# Minibinder variants against bacterial dihydroorotate dehydrogenase

The target is bacterial dihydroorotate dehydrogenase.

Target sequence: MSKEKYCLVYITTKDKDEAKKIGFELVSNRLAAGVNIIDKLESIYWWEGKVQNGSEALLIAKTKESIVPALIEKVKSLHSYEVPCVVSLPINEGSHDFLKWIDNEVN

Starting binder: SDEEKLERLVAEFRRLRNQLVEVEDLIENNPDLKESVKKEKIKELKRLFKRFKKLAKKFEKLYKKTGSERAKVFMLISRSAKEKAKRLIKILKQ

In silico complex, binder last:
Amino acid sequence: MSKEKYCLVYITTKDKDEAKKIGFELVSNRLAAGVNIIDKLESIYWWEGKVQNGSEALLIAKTKESIVPALIEKVKSLHSYEVPCVVSLPINEGSHDFLKWIDNEVN
Amino acid sequence: SDEEKLERLVAEFRRLRNQLVEVEDLIENNPDLKESVKKEKIKELKRLFKRFKKLAKKFEKLYKKTGSERAKVFMLISRSAKEKAKRLIKILKQ
Repeated sequence: MSKEKYCLVYITTKDKDEAKKIGFELVSNRLAAGVNIIDKLESIYWWEGKVQNGSEALLIAKTKESIVPALIEKVKSLHSYEVPCVVSLPINEGSHDFLKWIDNEVN
Repeated sequence: SDEEKLERLVAEFRRLRNQLVEVEDLIENNPDLKESVKKEKIKELKRLFKRFKKLAKKFEKLYKKTGSERAKVFMLISRSAKEKAKRLIKILKQ
């Protein structure tokens, strides 16, 4: 249990509907124990030499490090962007029962 | 059946993943391992590398036969586990 490595996976999507679609697929395939979706994400970023503005949604997945490669491939297969933001953030500490839930619900 | 075969392979994968996690934990928490322990763990990691490589191929075959998304997932994470075993071997040899 304490030997497993757990992650949040930070994913931006075009809109809330895309976040819901991808989130359902991740949970249904046990690539994530659960997801959070936050609508109305404002983005400011460099793209092709210019500062761009955008409106997006945020999808955060809760999973194990060992699952992340398969999670990324699934996200890429569903995502509307050619270069989607999908990155993992390690969970250094967490409540025991919450981390156990992640371990129980994913592959 | 194909479903029974898949679940037996998944169980094997999970046993091997647990072994890999234990070795990784040992390496990360013990920067001054004795050479005899390093040699023992390199041997163990080489076994794990071979086993994950074989599992990835078995999951791939089952995925190609059945179209199972579950088989595809375990194929991908078996390949990832194989590469982690390889990286840990390199760490211990340095």

All structures and binding effects here are computed predictions, not measurements.

## Round 1: F74Q/L76I

Carrying F74Q/L76I, the binder is predicted to attach less firmly than the starting design, which remains the reference. On binder helix 3, Phe74 originally rests against target Asn107, and Leu76 against target Ala70 and Glu73. Glutamine replaces a ring with a polar amide, while isoleucine branches closer to the backbone than leucine. The variant cannot be placed reliably, and neither change can be blamed alone.

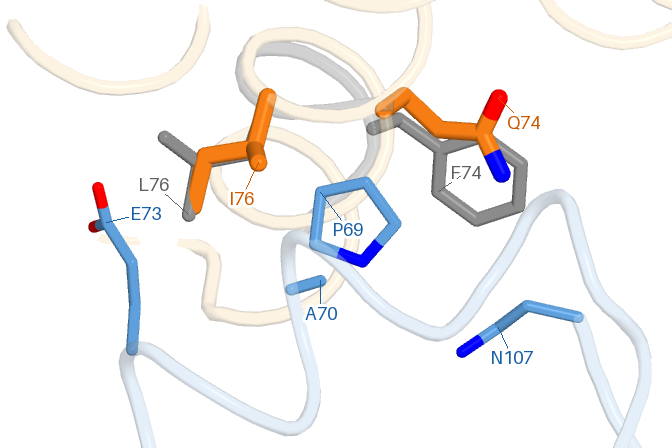
L76I and F74Q, with old side chains in gray, new ones in orange, and target Pro69, Ala70, Glu73 and Asn107 in blue. Only one of the repeated predictions is pictured each time, with dashes for its possible hydrogen bonds; the text goes by what most predictions agree on, which may be fewer bonds.

## Round 2: R14L/E24D

The R14L/E24D variant's predicted grip is far looser than the reference's. On binder helix 1, Arg14 only grazes target Asn107, while Glu24 forms a salt bridge with target Lys5 and lies near the like-charged target Glu65. Leucine removes a positive charge, and aspartate shortens the acid's reach. No dependable binding arrangement emerges to show which matters, and both are dropped.

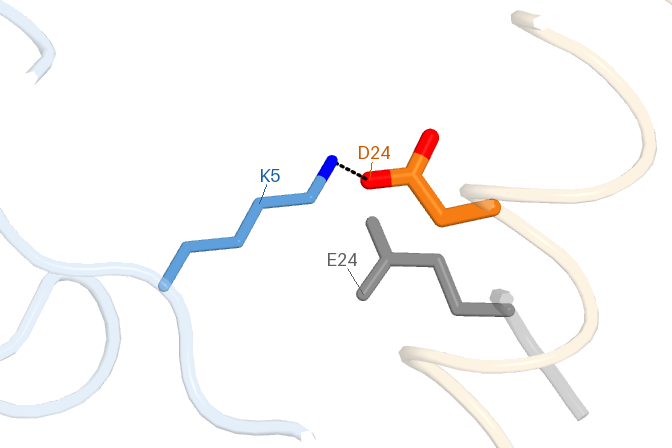
E24D beside target Lys5.

## Round 3: E22K/R70N

With E22K/R70N installed, the design is expected to prove a far inferior binder. In the reference, binder Glu22 on helix 1 forms a salt bridge with target Lys3, and binder Arg70 on helix 3 hydrogen-bonds to target Asn107. Reversing the first charge could cause repulsion, and asparagine may be too short for the hydrogen bond, though the new contacts are uncertain. The reference stands.

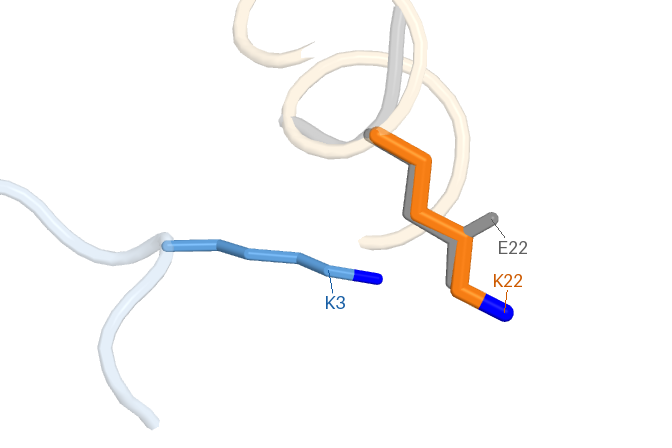
E22K near target Lys3, with the variant overlaid on the reference's pose.

## Round 4: R14H/R70H

Should the binder carry R14H/R70H, its predicted affinity falls. Both binder arginines lie by target Asn107, but only Arg70 hydrogen-bonds to it. Histidine is shorter and mostly uncharged, so it may not reproduce that bond. There is no trustworthy model of the complex to check this against, and neither change is kept.

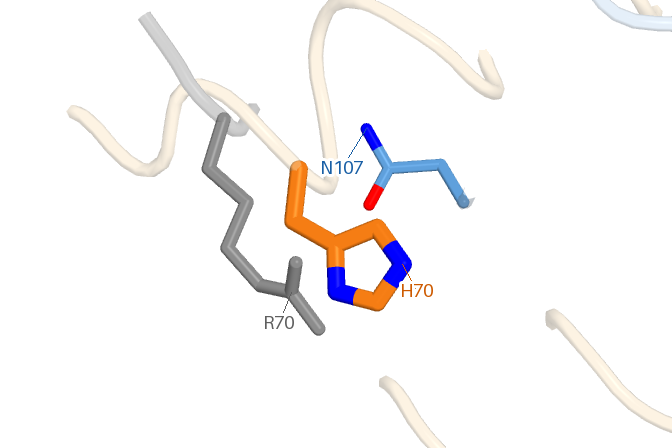
R70H beside target Asn107.

## Round 5: E24K/L76P

E24K/L76P seems to diminish affinity in the predictions. Binder position 24 now holds a positive charge where glutamate pairs with target Lys5 in the reference. Proline replaces the binder leucine that covers target Ala70 and Glu73, and it may also distort helix 3. Either could contribute, but the variant's placement is unresolved. The reference is unchanged.

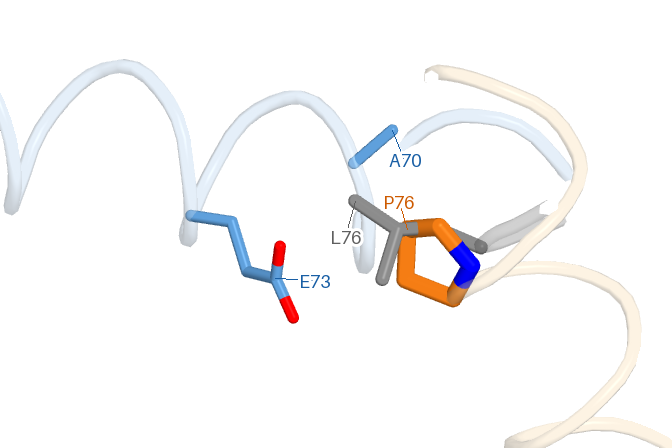
L76P beside target Ala70 and Glu73.

## Round 6: R14A/E24D

Carrying R14A/E24D, the binder is predicted to attach about as firmly as the reference, which stays in place. Neither new residue keeps a steady target contact, and the binder shifts. Its Arg17 gives up hydrogen bonds to target Ser66 and the Asn107 backbone, leaves the like-charged target Lys64, and instead pairs with target Glu65 and leans on Ser66. Binder Asn18 also meets target Ser2.

These gains may offset the lost bridge to target Lys5. Round 2 shares E24D, so in this background alanine suits binder position 14 much better than leucine.

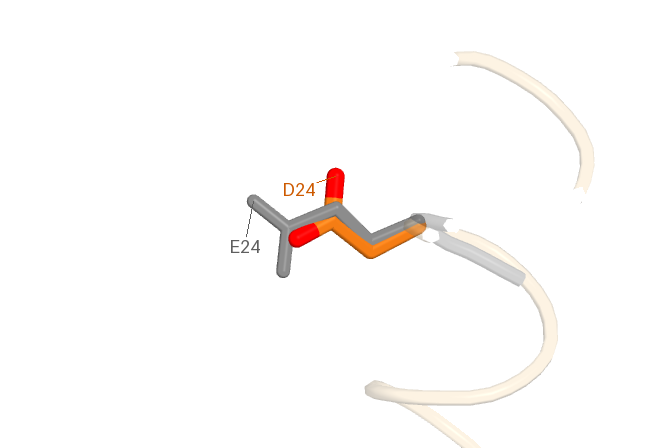
E24D with the old binder overlaid on the new pose and no target residue close enough to draw.

## Round 7: E24A/R70M

The E24A/R70M variant's computed grip is far looser than before. Alanine cannot make binder Glu24's salt bridge to target Lys5, and methionine lacks the donor groups that binder Arg70 offers target Asn107. Losing a polar link on both helices at once is a plausible cause, although no reliable complex confirms it. Both changes are set aside.

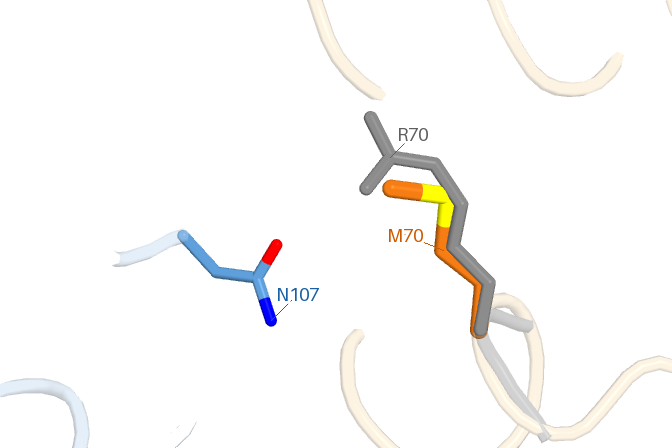
R70M near target Asn107, with the variant overlaid on the reference's pose.

## Round 8: R14T/V21E

With R14T/V21E installed, the design is predicted to be a much poorer binder. In the reference, Val21 of binder helix 1 nestles against target Lys3 and Glu4. A glutamate there might be repelled by target Glu4, while threonine replaces the binder's lightly engaged Arg14. The new contacts are unknown, the two effects cannot be separated, and the reference holds.

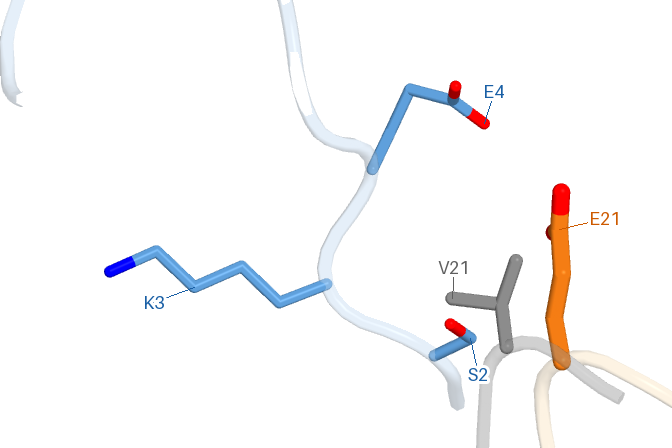
V21E beside target Ser2, Lys3 and Glu4.

## Round 9: E69L/K84G

Should the binder carry E69L/K84G, its affinity is expected to fall steeply. Two salt bridges flank the contact strip of binder helix 3: Glu69 with target Lys74, and Lys84 with target Glu65. Neither replacement is charged, and glycine also tends to weaken helices. This may be why the variant finds no convincing position on the target. The pair is not carried forward.

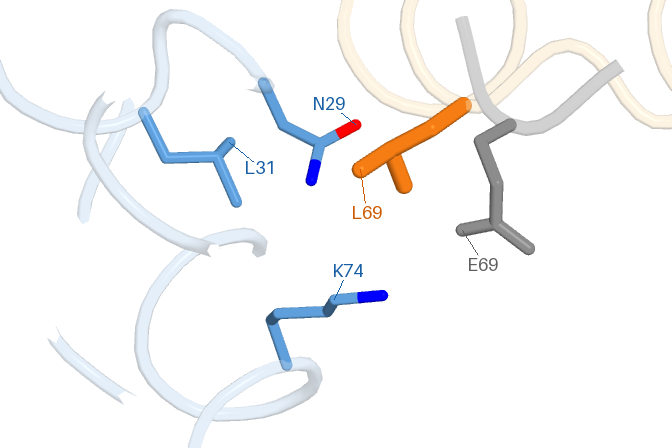
E69L among target Asn29, Leu31 and Lys74.

## Round 10: R17L/V73Y

R17L/V73Y seems to diminish computed affinity greatly. Leucine cannot supply binder Arg17's hydrogen bonds to target Ser66 and the Asn107 backbone. On binder helix 3, Val73 sits against target Leu31, where tyrosine may be too bulky. Both explanations rest on the old contacts, since the new arrangement is uncertain. The reference remains.

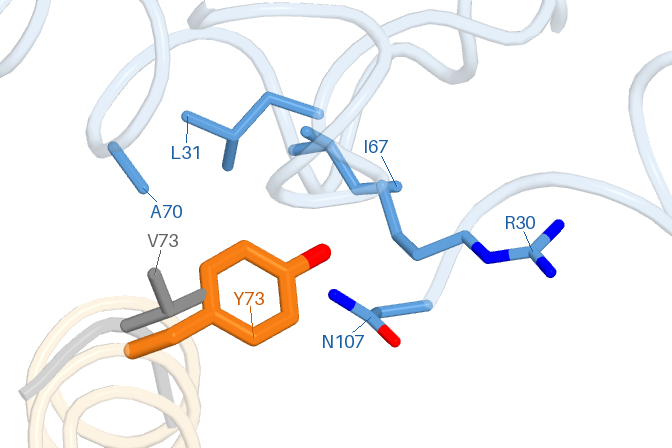
V73Y among target Arg30, Leu31, Ile67, Ala70 and Asn107.

## Round 11: R17N/F74S

Carrying R17N/F74S, the binder is modelled to attach far less firmly. Binder Arg17 and Phe74 both reach target Asn107 in the reference, and Arg17 also bonds to target Ser66. The two small polar replacements may leave this patch poorly covered, but no reliable placement shows it. Neither is retained.

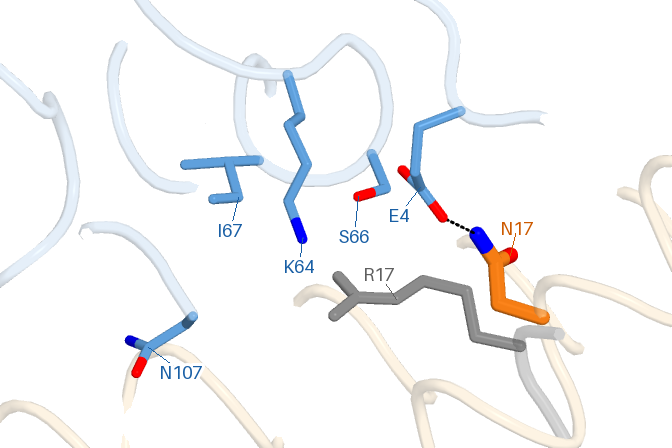
R17N among target Glu4, Lys64, Ser66, Ile67 and Asn107.

## Round 12: R14K/L76I

The R14K/L76I variant's predicted grip is far tighter than before. Binder Ile76 keeps leucine's contacts with target Ala70 and Glu73 and adds target Pro69, whose nonpolar ring suits an aliphatic partner. Binder Lys14 lies near target Lys64, a like-charge pairing with no obvious benefit.

Meanwhile, binder Arg17 leaves target Lys64 and its old hydrogen bonds. On the target it now bonds to the Lys3 backbone, forms a salt bridge with Glu65 and rests on Ser66. Broader packing and better charge pairing may both help, though L76I was not enough alongside F74Q in round 1. This variant becomes the reference.

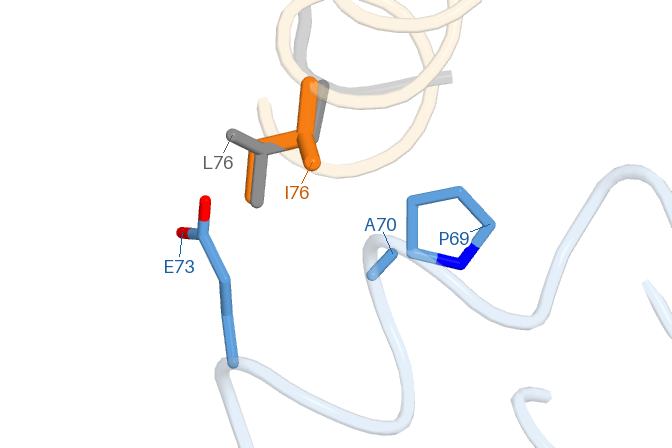
L76I beside target Pro69, Ala70 and Glu73.

## Round 13: R17Y/E22D

With R17Y/E22D installed, the design is expected to prove a superior binder. Binder Tyr17 gives up arginine's salt bridges to target Glu4 and Glu65 and its bond to the target Lys3 backbone. It hydrogen-bonds to target Glu65 instead and still lies against Ser66. Binder Asp22 preserves the packing and salt bridge with target Lys3.

The stiffer tyrosine may cost less to hold in place, but the contacts alone do not explain the gain. Both changes enter the reference.

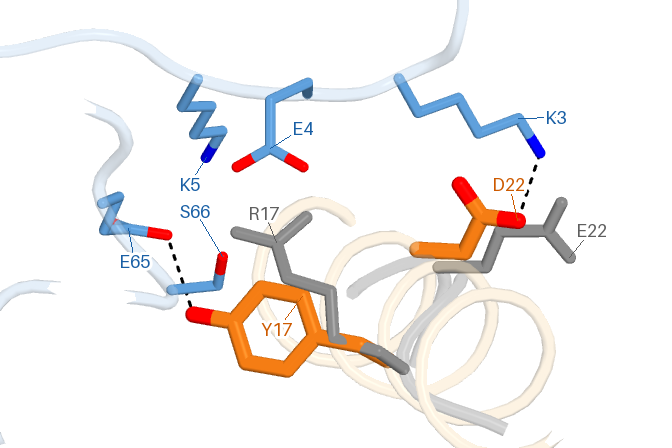
R17Y and E22D with target Lys3, Glu4, Lys5, Glu65 and Ser66.

## Round 14: I76F/K84N

Should the binder carry I76F/K84N, its predicted affinity drops sharply. Binder Phe76 touches target Pro69 and Glu73 but loses target Ala70, suggesting that a flat ring fits this helical surface less well than isoleucine. Binder Lys84 only brushes target Glu65 in this reference, and Asn84 has no lasting contact. Both changes are discarded.

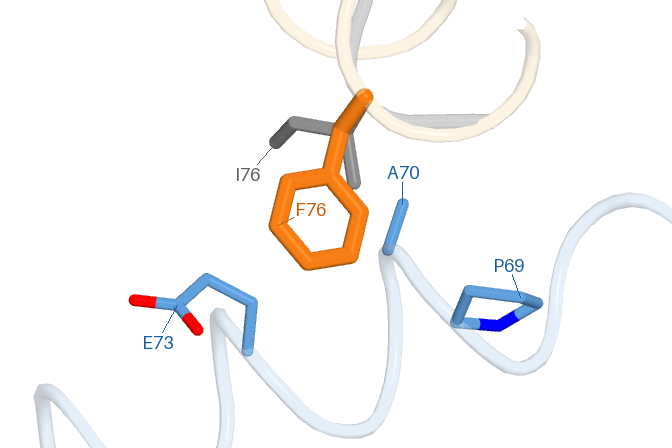
I76F beside target Pro69, Ala70 and Glu73.

## Round 15: F74Q/I77A

F74Q/I77A seems to lower the modelled affinity. Binder Phe74's packing against target Asn107 gives way to glancing contacts with target Ile67 and Asn107. Ile77, also on binder helix 3, covers target Ser66, Ile67 and Pro69, whereas alanine scarcely reaches Ser66.

Elsewhere, binder Phe13 meets target Ser66, binder Val73 meets target Ile67, and binder Glu69 pairs with target Lys74. These gains apparently fall short of replacing two large nonpolar side chains at once. The reference is kept.

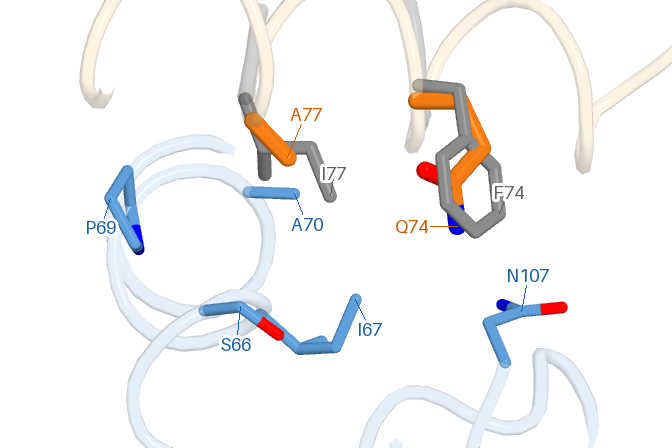
I77A and F74Q with target Ser66, Ile67, Pro69, Ala70 and Asn107.

## Round 16: Y17F/S80V

Carrying Y17F/S80V, the binder is expected to attach less firmly. Binder Phe17 still rests on target Ser66 but lacks the hydroxyl that bonds to target Glu65. On binder helix 3, Val80 contacts target Pro69 just as serine does. Binder Glu69 gains a bridge to target Lys74, binder Glu24 moves clear of target Glu65, and binder Ile77 loses target Ser66.

The missing hydrogen bond is a likely cost, though the bulkier valine may contribute. Neither change is adopted.

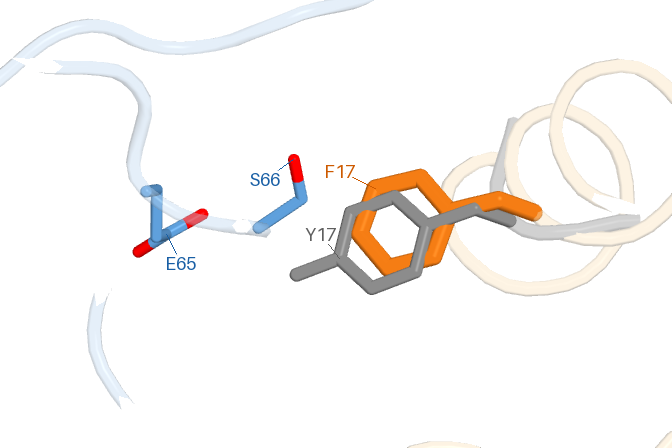
Y17F beside target Glu65 and Ser66.

## Round 17: V21W/I76M

The V21W/I76M variant's modelled grip is much looser than the reference's. Binder Trp21 keeps valine's current contact with target Lys5, but binder Asp25 loses its salt bridge to that lysine, perhaps through crowding. Binder Met76 reaches target Ala70 and Glu73 but misses target Pro69, so, like phenylalanine, it covers only part of isoleucine's patch. The reference stands.

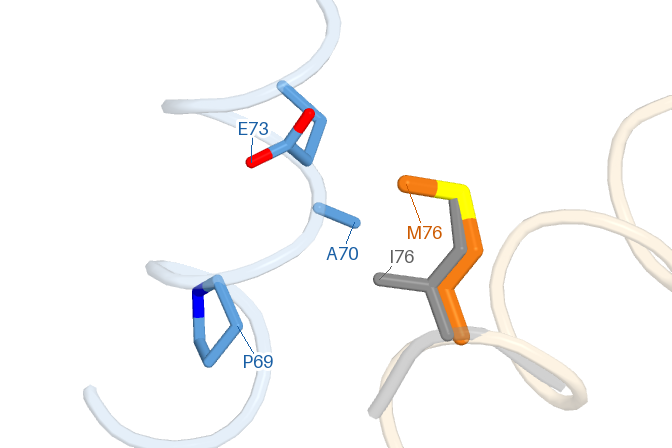
I76M beside target Pro69, Ala70 and Glu73.

## Round 18: V73I/I77A

With V73I/I77A installed, the design is predicted to be a better binder. Binder Ile73 keeps target Leu31 and trades target Asn107 for Ala70. Binder Ala77 again surrenders isoleucine's packing, while binder Phe13 meets target Ser66 and binder Glu69 pairs with target Lys74. This time binder Phe74 is present and extends onto target Ile67.

The contrast with round 15 suggests that a small residue works at binder position 77 when large nonpolar neighbours take over the packing. Both changes join the reference.

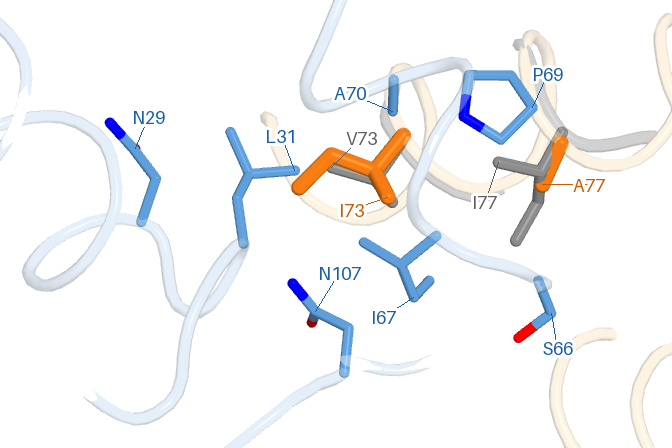
V73I and I77A with target Asn29, Leu31, Ser66, Ile67, Pro69, Ala70 and Asn107.

## Round 19: R15E/K72E

Should the binder carry R15E/K72E, its predicted affinity holds roughly steady. Binder positions 15 on helix 1 and 72 on helix 3 have no persistent target contact before or after, which probably explains why two charge reversals matter so little. The reference is unchanged.

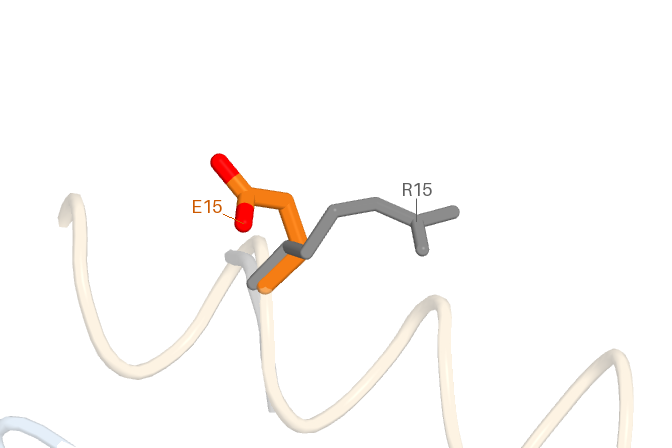
R15E, with no target residue close enough to draw.

## The best design and what the target favors

The round 18 variant ranks highest. It carries R14K/R17Y/E22D/V73I/L76I/I77A, has a confidently modelled interface, and is predicted to bind far better than the start.

Final binder: SDEEKLERLVAEFKRLYNQLVDVEDLIENNPDLKESVKKEKIKELKRLFKRFKKLAKKFEKLYKKTGSERAKIFMIASRSAKEKAKRLIKILKQ

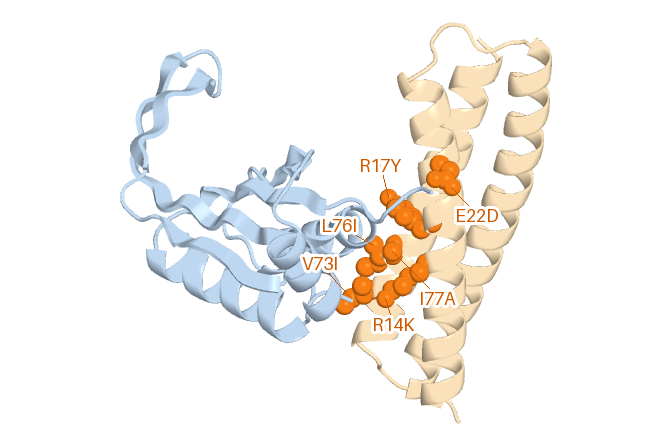
The whole final complex, with the target in pale blue, the binder in pale orange, and side chains that differ from the start as orange spheres.

The predictions favor a nonpolar centre on binder helix 3: Ile73 against target Leu31 and Ala70, Phe74 against target Ile67 and Asn107, and Ile76 across target Pro69, Ala70 and Glu73. With these in place, binder position 77 can be alanine, and the small Ser80 suffices against target Pro69. On binder helix 1, they favor Tyr17, whose hydroxyl bonds to target Glu65 while its ring joins binder Phe13 on target Ser66, and a compact Val21 against target Lys5.

Polar links surround this centre. Binder Asp25, Glu69 and Lys84 pair with target Lys5, Lys74 and Glu65, respectively, and binder Arg70 hydrogen-bonds to target Asn107.

Because every round pairs two changes, preferences at single positions remain inferences. On the binder, the predictions argue against replacing Arg70, removing the charges at 69 and 84 together, or placing lysine at 22 or 24. They also disfavor leucine at 14, acidic or bulky residues at 21, tyrosine at 73, polar residues at 74, and proline, phenylalanine or methionine at 76.